# Minibinder design against a DUF1580 domain-containing protein

The target is a DUF1580 domain-containing protein from a Planctomycetaceae bacterium.

Target sequence: MSIANAETKDLIPLNQAIRTEIPGEPSASTTWRWITRGLAPADDSEPRIRLAVVFVGRQCFTTRSAIREFMERATQARLARMARTQQRSTDVTDAELTAAGLRKPR

Starting binder: MREYIEEVRRIVDANEYFEDSMRDFGRYIERVEGRLSEANVELLHQNFWQFEDEAGEEAARRSQ

Predicted complex (target, then binder):
Amino acid sequence: MSIANAETKDLIPLNQAIRTEIPGEPSASTTWRWITRGLAPADDSEPRIRLAVVFVGRQCFTTRSAIREFMERATQARLARMARTQQRSTDVTDAELTAAGLRKPR
Amino acid sequence: MREYIEEVRRIVDANEYFEDSMRDFGRYIERVEGRLSEANVELLHQNFWQFEDEAGEEAARRSQ
């Protein structure tokens, strides 16, 4: 998401946007991380997921679409990582059953 | 904690641009966070955002 294409009328001061557009009202340190380090991507080879902002002098802005895209990307990345963890756990369970129950190679 | 919060204020006041304040605060927090509880680190973050919000509002008033 490129915030550089946002029209001036779409810009919302960051503090206002965080309070009004994001459920659960993130902590100050969480907000900091979203803008600076970002969240883990679906695969470590991809860029980290950051909330896009625009700096204008002493102020920092974002847009509703930037927030929506950030939340969607963060959610999809988390779901992808959870799916991989579940797949690995299933693989271990299959191996455990084979070793514990049968002695038959597959 | 007063001395730590006063330093956050000095960082904000020393910079004209939000991005520069973020860079300096980030380095500061990395230096001190190991000496503070999680709650106190959160308090420093809260004060950083508050001081920047105040500075941004003041700058906007001056440009009127």
């Amino acid at each position: 998401m490129s915030i550089a294409n946002a029209e001036t009328k779409d810009l919302i001061p960051l503090n206002q946007a965080i309070r009004t557009e994001i459920p659960g009202e993130p902590s100050a340190s969480t907000t900091w991380r979203w803008i600076t380090r970002g969240l883990a991507p679906a695969d470590d080879s991809e860029p980290r997921i950051r909330l896009a902002v625009v700096f204008v002098g002493r102020q920092c802005f974002t847009t509703r679409s930037a927030i929506r895209e950030f939340m969607e990307r963060a959610t999809q990345a988390r779901l992808a990582r959870m799916a991989r963890t579940q797949q690995r756990s299933t693989d271990v369970t299959d191996a455990e059953l084979t070793a514990a129950g049968l002695r038959k190679p597959r | 904690m007063r001395e730590y919060i006063e330093e956050v204020r000095r960082i904000v006041d020393a910079n004209e641009y939000f991005e520069d304040s973020m860079r300096d605060f980030g380095r500061y927090i990395e230096r001190v966070e190991g000496r503070l509880s999680e709650a106190n680190v959160e308090l420093l973050h809260q004060n950083f955002w508050q001081f920047e919000d105040e500075a941004g509002e003041e700058a906007a008033r001056r440009s009127q």

All structures here are predicted, and every verdict on binding comes from scoring those models, not from measurement.

## Target Phe55 and the helical face around Trp32

The first variant puts proline in place of Glu19, which sits early in the binder's second helix and rests against target Phe55. Predicted affinity is far lower than for the starting design. Pro19 still touches Phe55, so the contacts do not explain the drop. Proline has no backbone NH and restricts the chain, and it may distort this end of the helix.

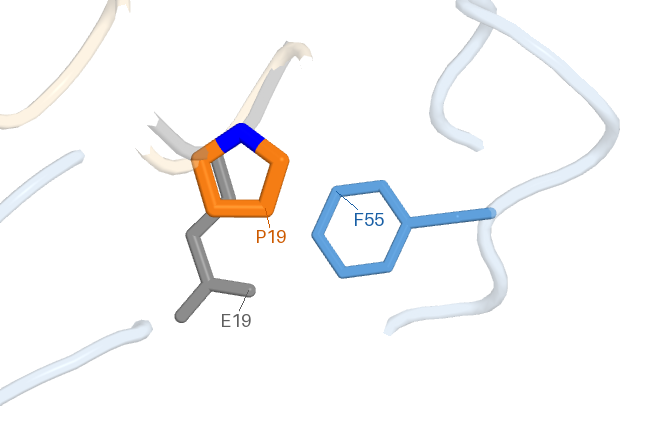
Proline in place of binder Glu19 beside target Phe55, with the old binder laid onto the new pose; the old side chain is gray, the new one orange and target residues blue. Only one of the repeated predictions is pictured each time, with dashes for its possible hydrogen bonds; a bond that most other predictions lack is treated as absent in the text.

Tyrosine in place of Trp49 changes a residue in the binder's third helix that lies against target Leu14, Ala28, Thr31, Trp32 and Ile35 and hydrogen-bonds to the Ala28 backbone. By the score, this variant is far inferior to the start. Tyr49 loses Leu14 and Ile35, touches target Asn15, and bonds to the backbone of Trp32 instead. Binder Tyr17 and Phe18 also lose their contacts with target Gly57. The hydroxyl probably suits this largely nonpolar pocket poorly, and satisfying it may shift the binder.

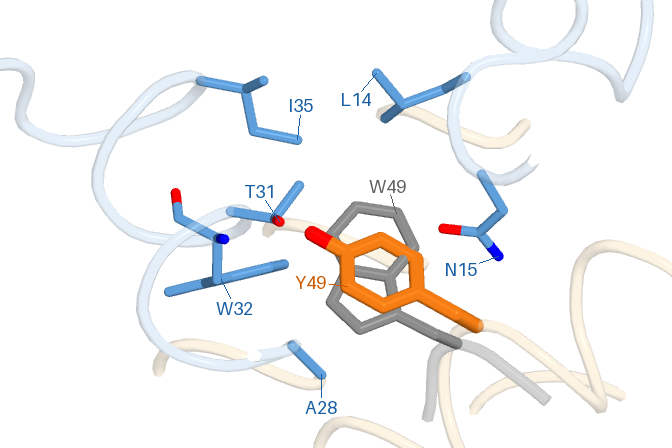
Tyrosine in place of binder Trp49, with target Leu14, Asn15, Ala28, Thr31, Trp32 and Ile35.

## The target's Ser27–Ser29 patch and Gly57–Arg58 loop

Glu42, in the binder's third helix, sits against target Ser27 and Ala28 and hydrogen-bonds to the Ser29 side chain and to the backbone of Ala28 and Ser29. With leucine in place of Glu42, predicted affinity is far lower than for the start. The model no longer places the binder with confidence. Ala28 and Ser29 begin a target helix, where exposed backbone NH groups welcome a carboxylate. Glutamate likely caps that helix, which leucine cannot do.

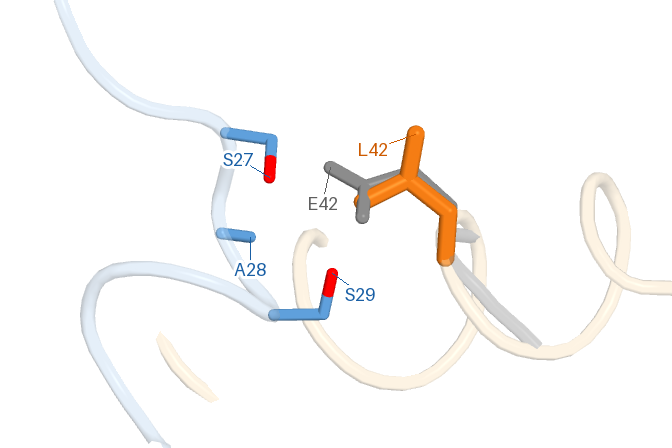
Leucine in place of binder Glu42, laid onto the earlier design's pose near target Ser27, Ala28 and Ser29.

Farther along the same binder helix, arginine in place of Glu52 reverses the charge of a residue that forms a salt bridge with target Arg58. The variant is inferior to the start by the score. Arg52 hydrogen-bonds to the Arg58 backbone, but the salt bridge is gone, as are the bonds from the backbone of binder Val12 and Asn15 to Arg58. A neighboring positive charge plausibly pushes Arg58 away from those partners.

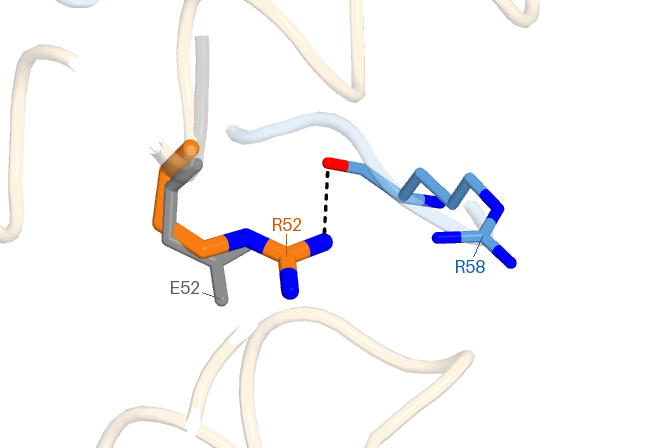
Arginine in place of binder Glu52, beside target Arg58.

The next variant combines tyrosine in place of Phe18 with proline in place of Glu19. Binder Phe18 nestles against target Phe55, Arg58, Gln59 and Cys60 and makes a backbone-to-backbone hydrogen bond with Gly57, while Glu19 touches Phe55. Predicted affinity falls far below that of the start, and no reliable docking emerges. The proline is very costly alone and could account for the result, so this pair says little about the tyrosine.

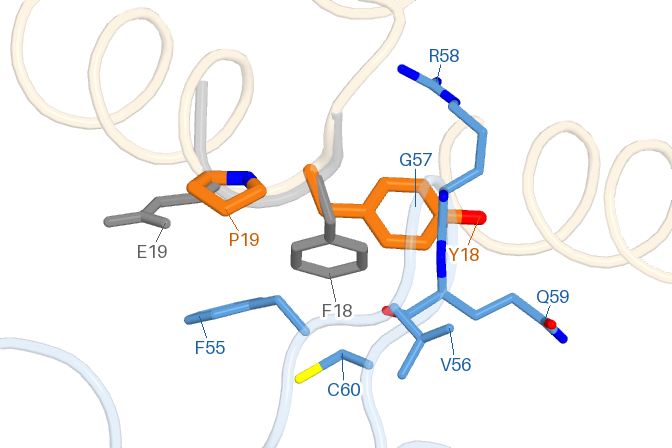
Tyrosine and proline in place of binder Phe18 and Glu19, laid onto the earlier design's pose along target Phe55 to Cys60.

His45, on the binder's third helix, contacts target Ala28, Ser29 and Trp32. Phenylalanine in place of His45 scores about level with the start and is not kept. The new ring meets the same target residues, although binder Glu42 no longer packs against Ala28. This position seems to supply a flat surface, with little need for the nitrogens of histidine.

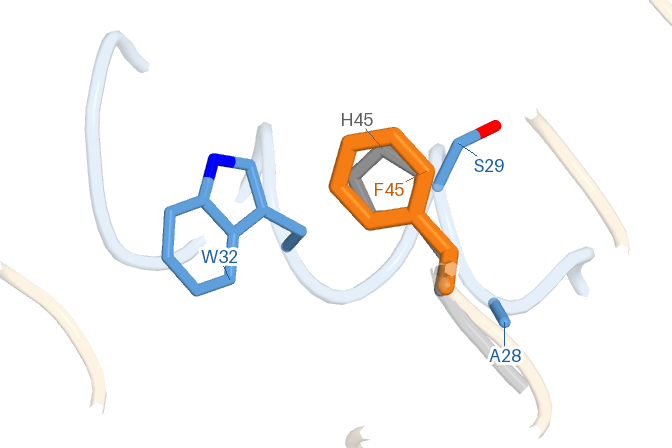
Phenylalanine in place of binder His45, with target Ala28, Ser29 and Trp32.

In the loop before the binder's second helix, Tyr17 leans on target Gly57. Tryptophan in place of Tyr17 gives a lower predicted affinity than the start. Trp17 also leans on Gly57 and gains no other partner, leaving the decline unexplained by contacts. The bulkier ring may be harder to accommodate between the two loops.

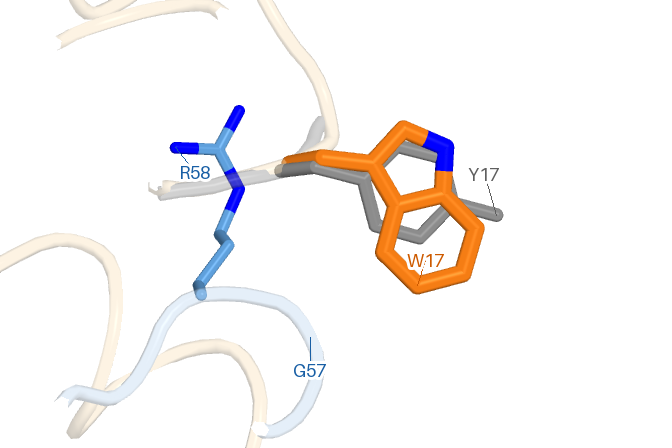
Tryptophan in place of binder Tyr17, near target Gly57 and Arg58.

Histidine in place of Glu42 returns to the binder residue that lies against target Ser27 and Ala28 and bonds to Ala28 and Ser29. The score rates this variant far inferior to the start, and its position on the target is uncertain. Histidine can form hydrogen bonds, but it lacks the shape and negative charge of a carboxylate. Polarity alone is apparently not enough here.

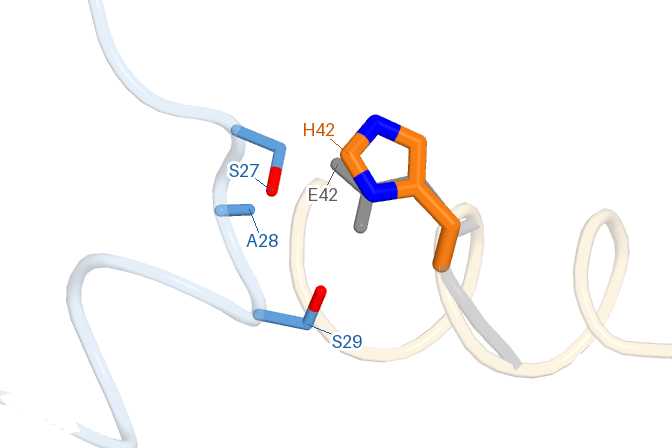
Histidine in place of binder Glu42, laid onto the earlier design's pose beside target Ser27, Ala28 and Ser29.

Tyrosine in place of His45 offers another ring at the binder position facing target Ala28, Ser29 and Trp32. Predicted affinity is essentially unchanged, and the start remains the best design so far. Tyr45 keeps those neighbors. Elsewhere, binder Asp53 comes up against target Asn15, while Glu42 stops packing against Ala28. As with phenylalanine, one aromatic ring appears to serve about as well as another.

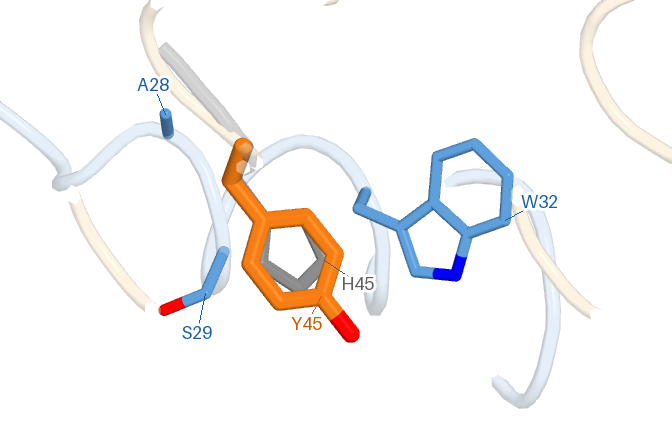
Tyrosine in place of binder His45, with target Ala28, Ser29 and Trp32.

## The target's helices and strands

Two swaps come together next: tyrosine in place of Phe18 and glutamate in place of Asp53. Binder Phe18 contacts target Phe55, Arg58, Gln59 and Cys60 and bonds through its backbone to Gly57. Asp53, in the third helix, only grazes target Asn15. The pair is superior to the start by the score, and this variant becomes the best design so far.

Tyr18 keeps the packing of Phe18, though not the Gly57 bond. Glu53 lies against target Asn15, hydrogen-bonds to it and forms a salt bridge with target Arg19. The backbone of binder Trp49 also gains a hydrogen bond to that asparagine. The extra methylene of glutamate plausibly brings its charge within reach of Arg19, but neither swap is tested alone, so the gain belongs to the pair.

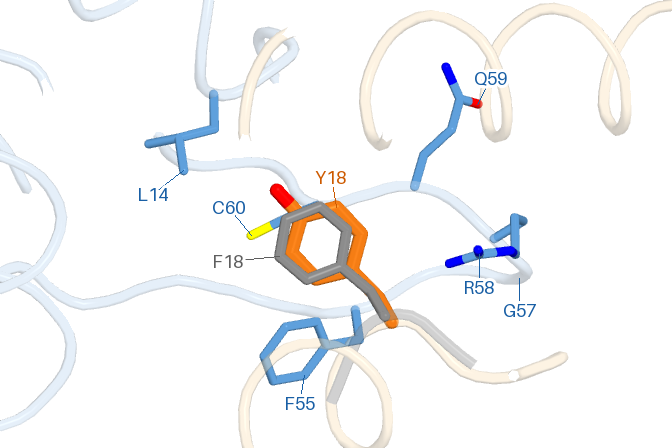
Tyrosine in place of binder Phe18, with target Leu14, Phe55, Gly57, Arg58, Gln59 and Cys60.

On this new background, arginine in place of Glu42 alters the binder's contact with target Ser27, Ala28 and Ser29, including its hydrogen bonds to the last two. Predicted affinity is far lower than for the best design so far, and the model cannot settle on a binding mode. Arginine donates hydrogen bonds where the start of a helix calls for an acceptor. With leucine and histidine, it points to a need for the carboxylate.

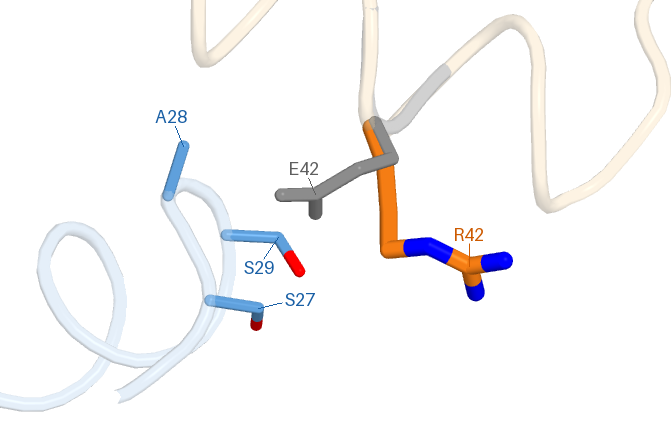
Arginine in place of binder Glu42, laid onto the earlier design's pose at target Ser27, Ala28 and Ser29.

Binder Trp49 occupies the pocket of target Leu14, Ala28, Thr31, Trp32 and Ile35, bonding to the Ala28 backbone and, through its own backbone, to target Asn15. Phenylalanine in place of Trp49 has a higher predicted affinity than the best design so far, and it is carried forward with Tyr18 and Glu53. Phe49 keeps all the packing and the Asn15 bond, giving up only the bond to Ala28, which thus looks dispensable. A compact, wholly nonpolar ring probably fits more comfortably. Tyrosine differs only by a hydroxyl, which supports blaming that group for its earlier result, although the background differs.

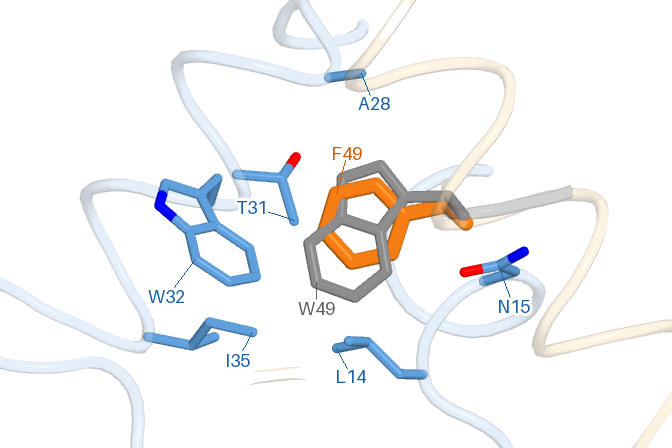
Phenylalanine in place of binder Trp49, with target Leu14, Asn15, Ala28, Thr31, Trp32 and Ile35.

Another variant pairs histidine in place of Phe49 with serine in place of Glu53. Binder Phe49 fills the pocket just described, and Glu53 touches target Asn15 and pairs with target Arg19. By the score, the result is far inferior to the best design so far. His49 touches only Ala28, whose backbone it hydrogen-bonds, while Ser53 merely brushes Asn15. Lost nonpolar packing and the lost salt bridge may both contribute, in unknown shares.

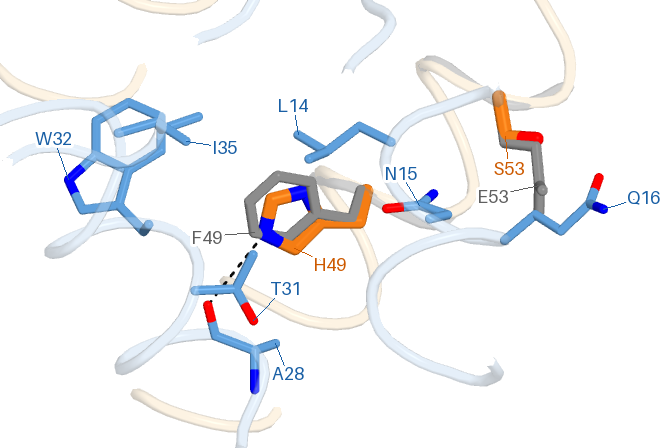
Histidine and serine in place of binder Phe49 and Glu53, with target Leu14, Asn15, Gln16, Ala28, Thr31, Trp32 and Ile35.

Alanine in place of Glu53 is then combined with glutamate in place of Ala55. Binder Glu53 engages target Asn15 and Arg19, whereas Ala55 has only a glancing contact with target Arg58. Predicted affinity drops far below that of the best design so far, and the modelled complex is too uncertain for its contacts to be read. Alanine cannot pair with Arg19, a likely cost, but the new glutamate may do harm of its own.

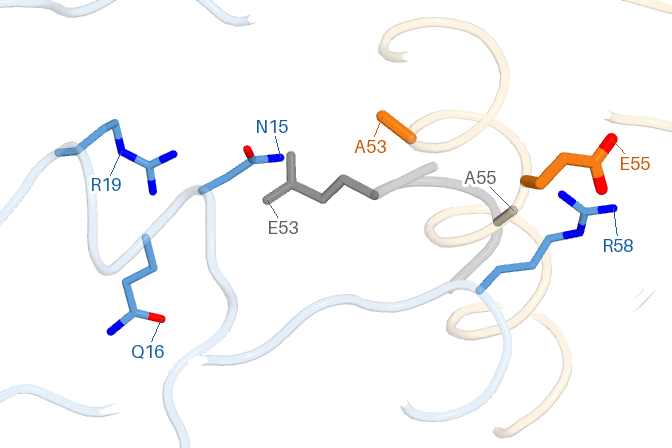
Alanine and glutamate in place of binder Glu53 and Ala55, with target Asn15, Gln16, Arg19 and Arg58.

Lysine in place of Glu53 is a single swap at the binder residue that touches target Asn15 and forms the salt bridge with Arg19. This variant is far inferior by the score to the best design so far, again without a trustworthy pose. Lysine would both remove the salt bridge and bring a like charge toward Arg19. That reading fits the serine and alanine variants, which also lack an acid here.

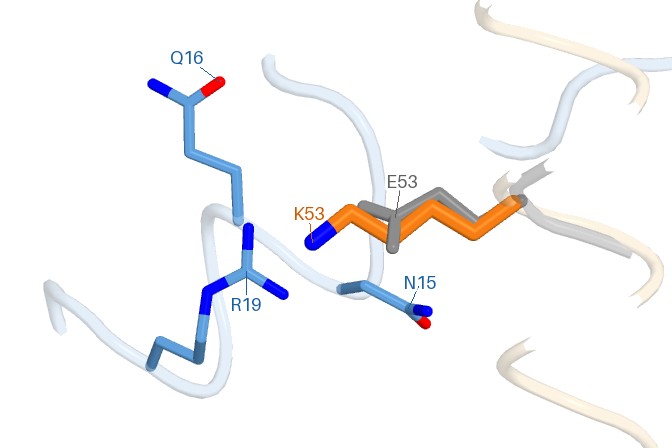
Lysine in place of binder Glu53, laid onto the earlier design's pose near target Asn15, Gln16 and Arg19.

Alanine in place of Glu19 trims the binder side chain that rests on target Phe55. The score puts it on a par with the best design so far, and the swap is not kept. Ala19 still touches Phe55. The carboxylate appears to add little, which suggests that the cost of proline here comes from its effect on the backbone.

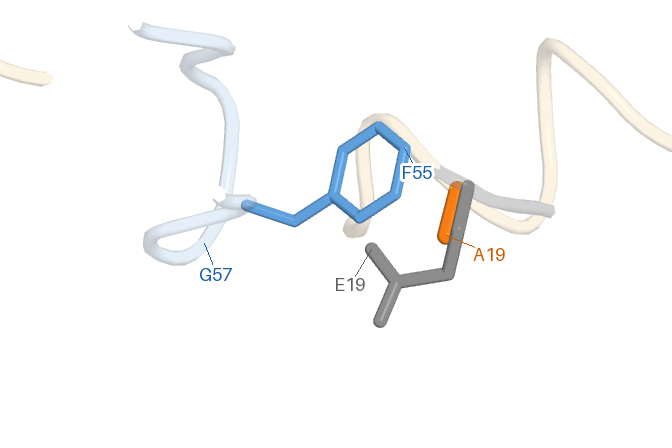
Alanine in place of binder Glu19, near target Phe55 and Gly57.

## The whole interface

The best design overall carries tyrosine in place of Phe18, phenylalanine in place of Trp49 and glutamate in place of Asp53. Its predicted affinity is far higher than that of the start, and its interface is modelled with confidence.

Final binder: MREYIEEVRRIVDANEYYEDSMRDFGRYIERVEGRLSEANVELLHQNFFQFEEEAGEEAARRSQ

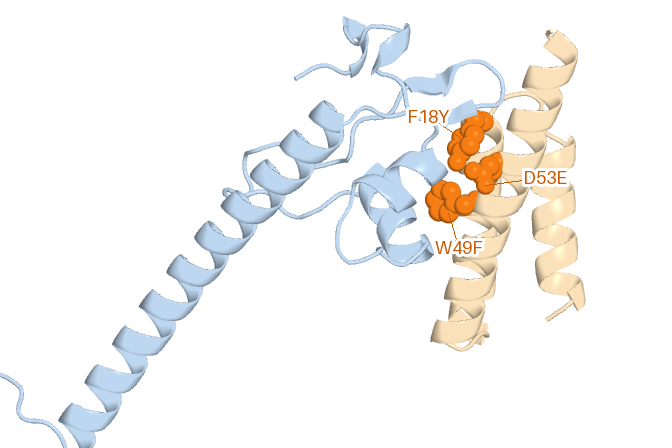
The final complex, with the target pale blue, the binder pale orange and the side chains that differ from the start as orange spheres.

## What this target wants from a binder

The predictions favor a nonpolar aromatic center flanked by acids. At binder position 49, phenylalanine best suits the pocket of target Leu14, Ala28, Thr31, Trp32 and Ile35, with tryptophan behind it. Binder Met22, Phe25 and Phe48 also cover Trp32, though they are never varied. Position 18 holds an aromatic ring against target Phe55, Arg58, Gln59 and Cys60, and whether tyrosine itself improves on phenylalanine remains open.

The models favor glutamate at three binder positions: 42 for the helix start at target Ala28 and Ser29, 52 for target Arg58, and 53 for target Asn15 and Arg19. There is more freedom at position 45, where histidine, phenylalanine and tyrosine score alike, and at position 19, which accepts glutamate or alanine.

The predictions argue against positive charge at binder positions 42, 52 and 53, leucine or histidine at 42, proline at 19 and tryptophan at 17. At position 49 they disfavor tyrosine and probably histidine, although the latter is seen only alongside another swap.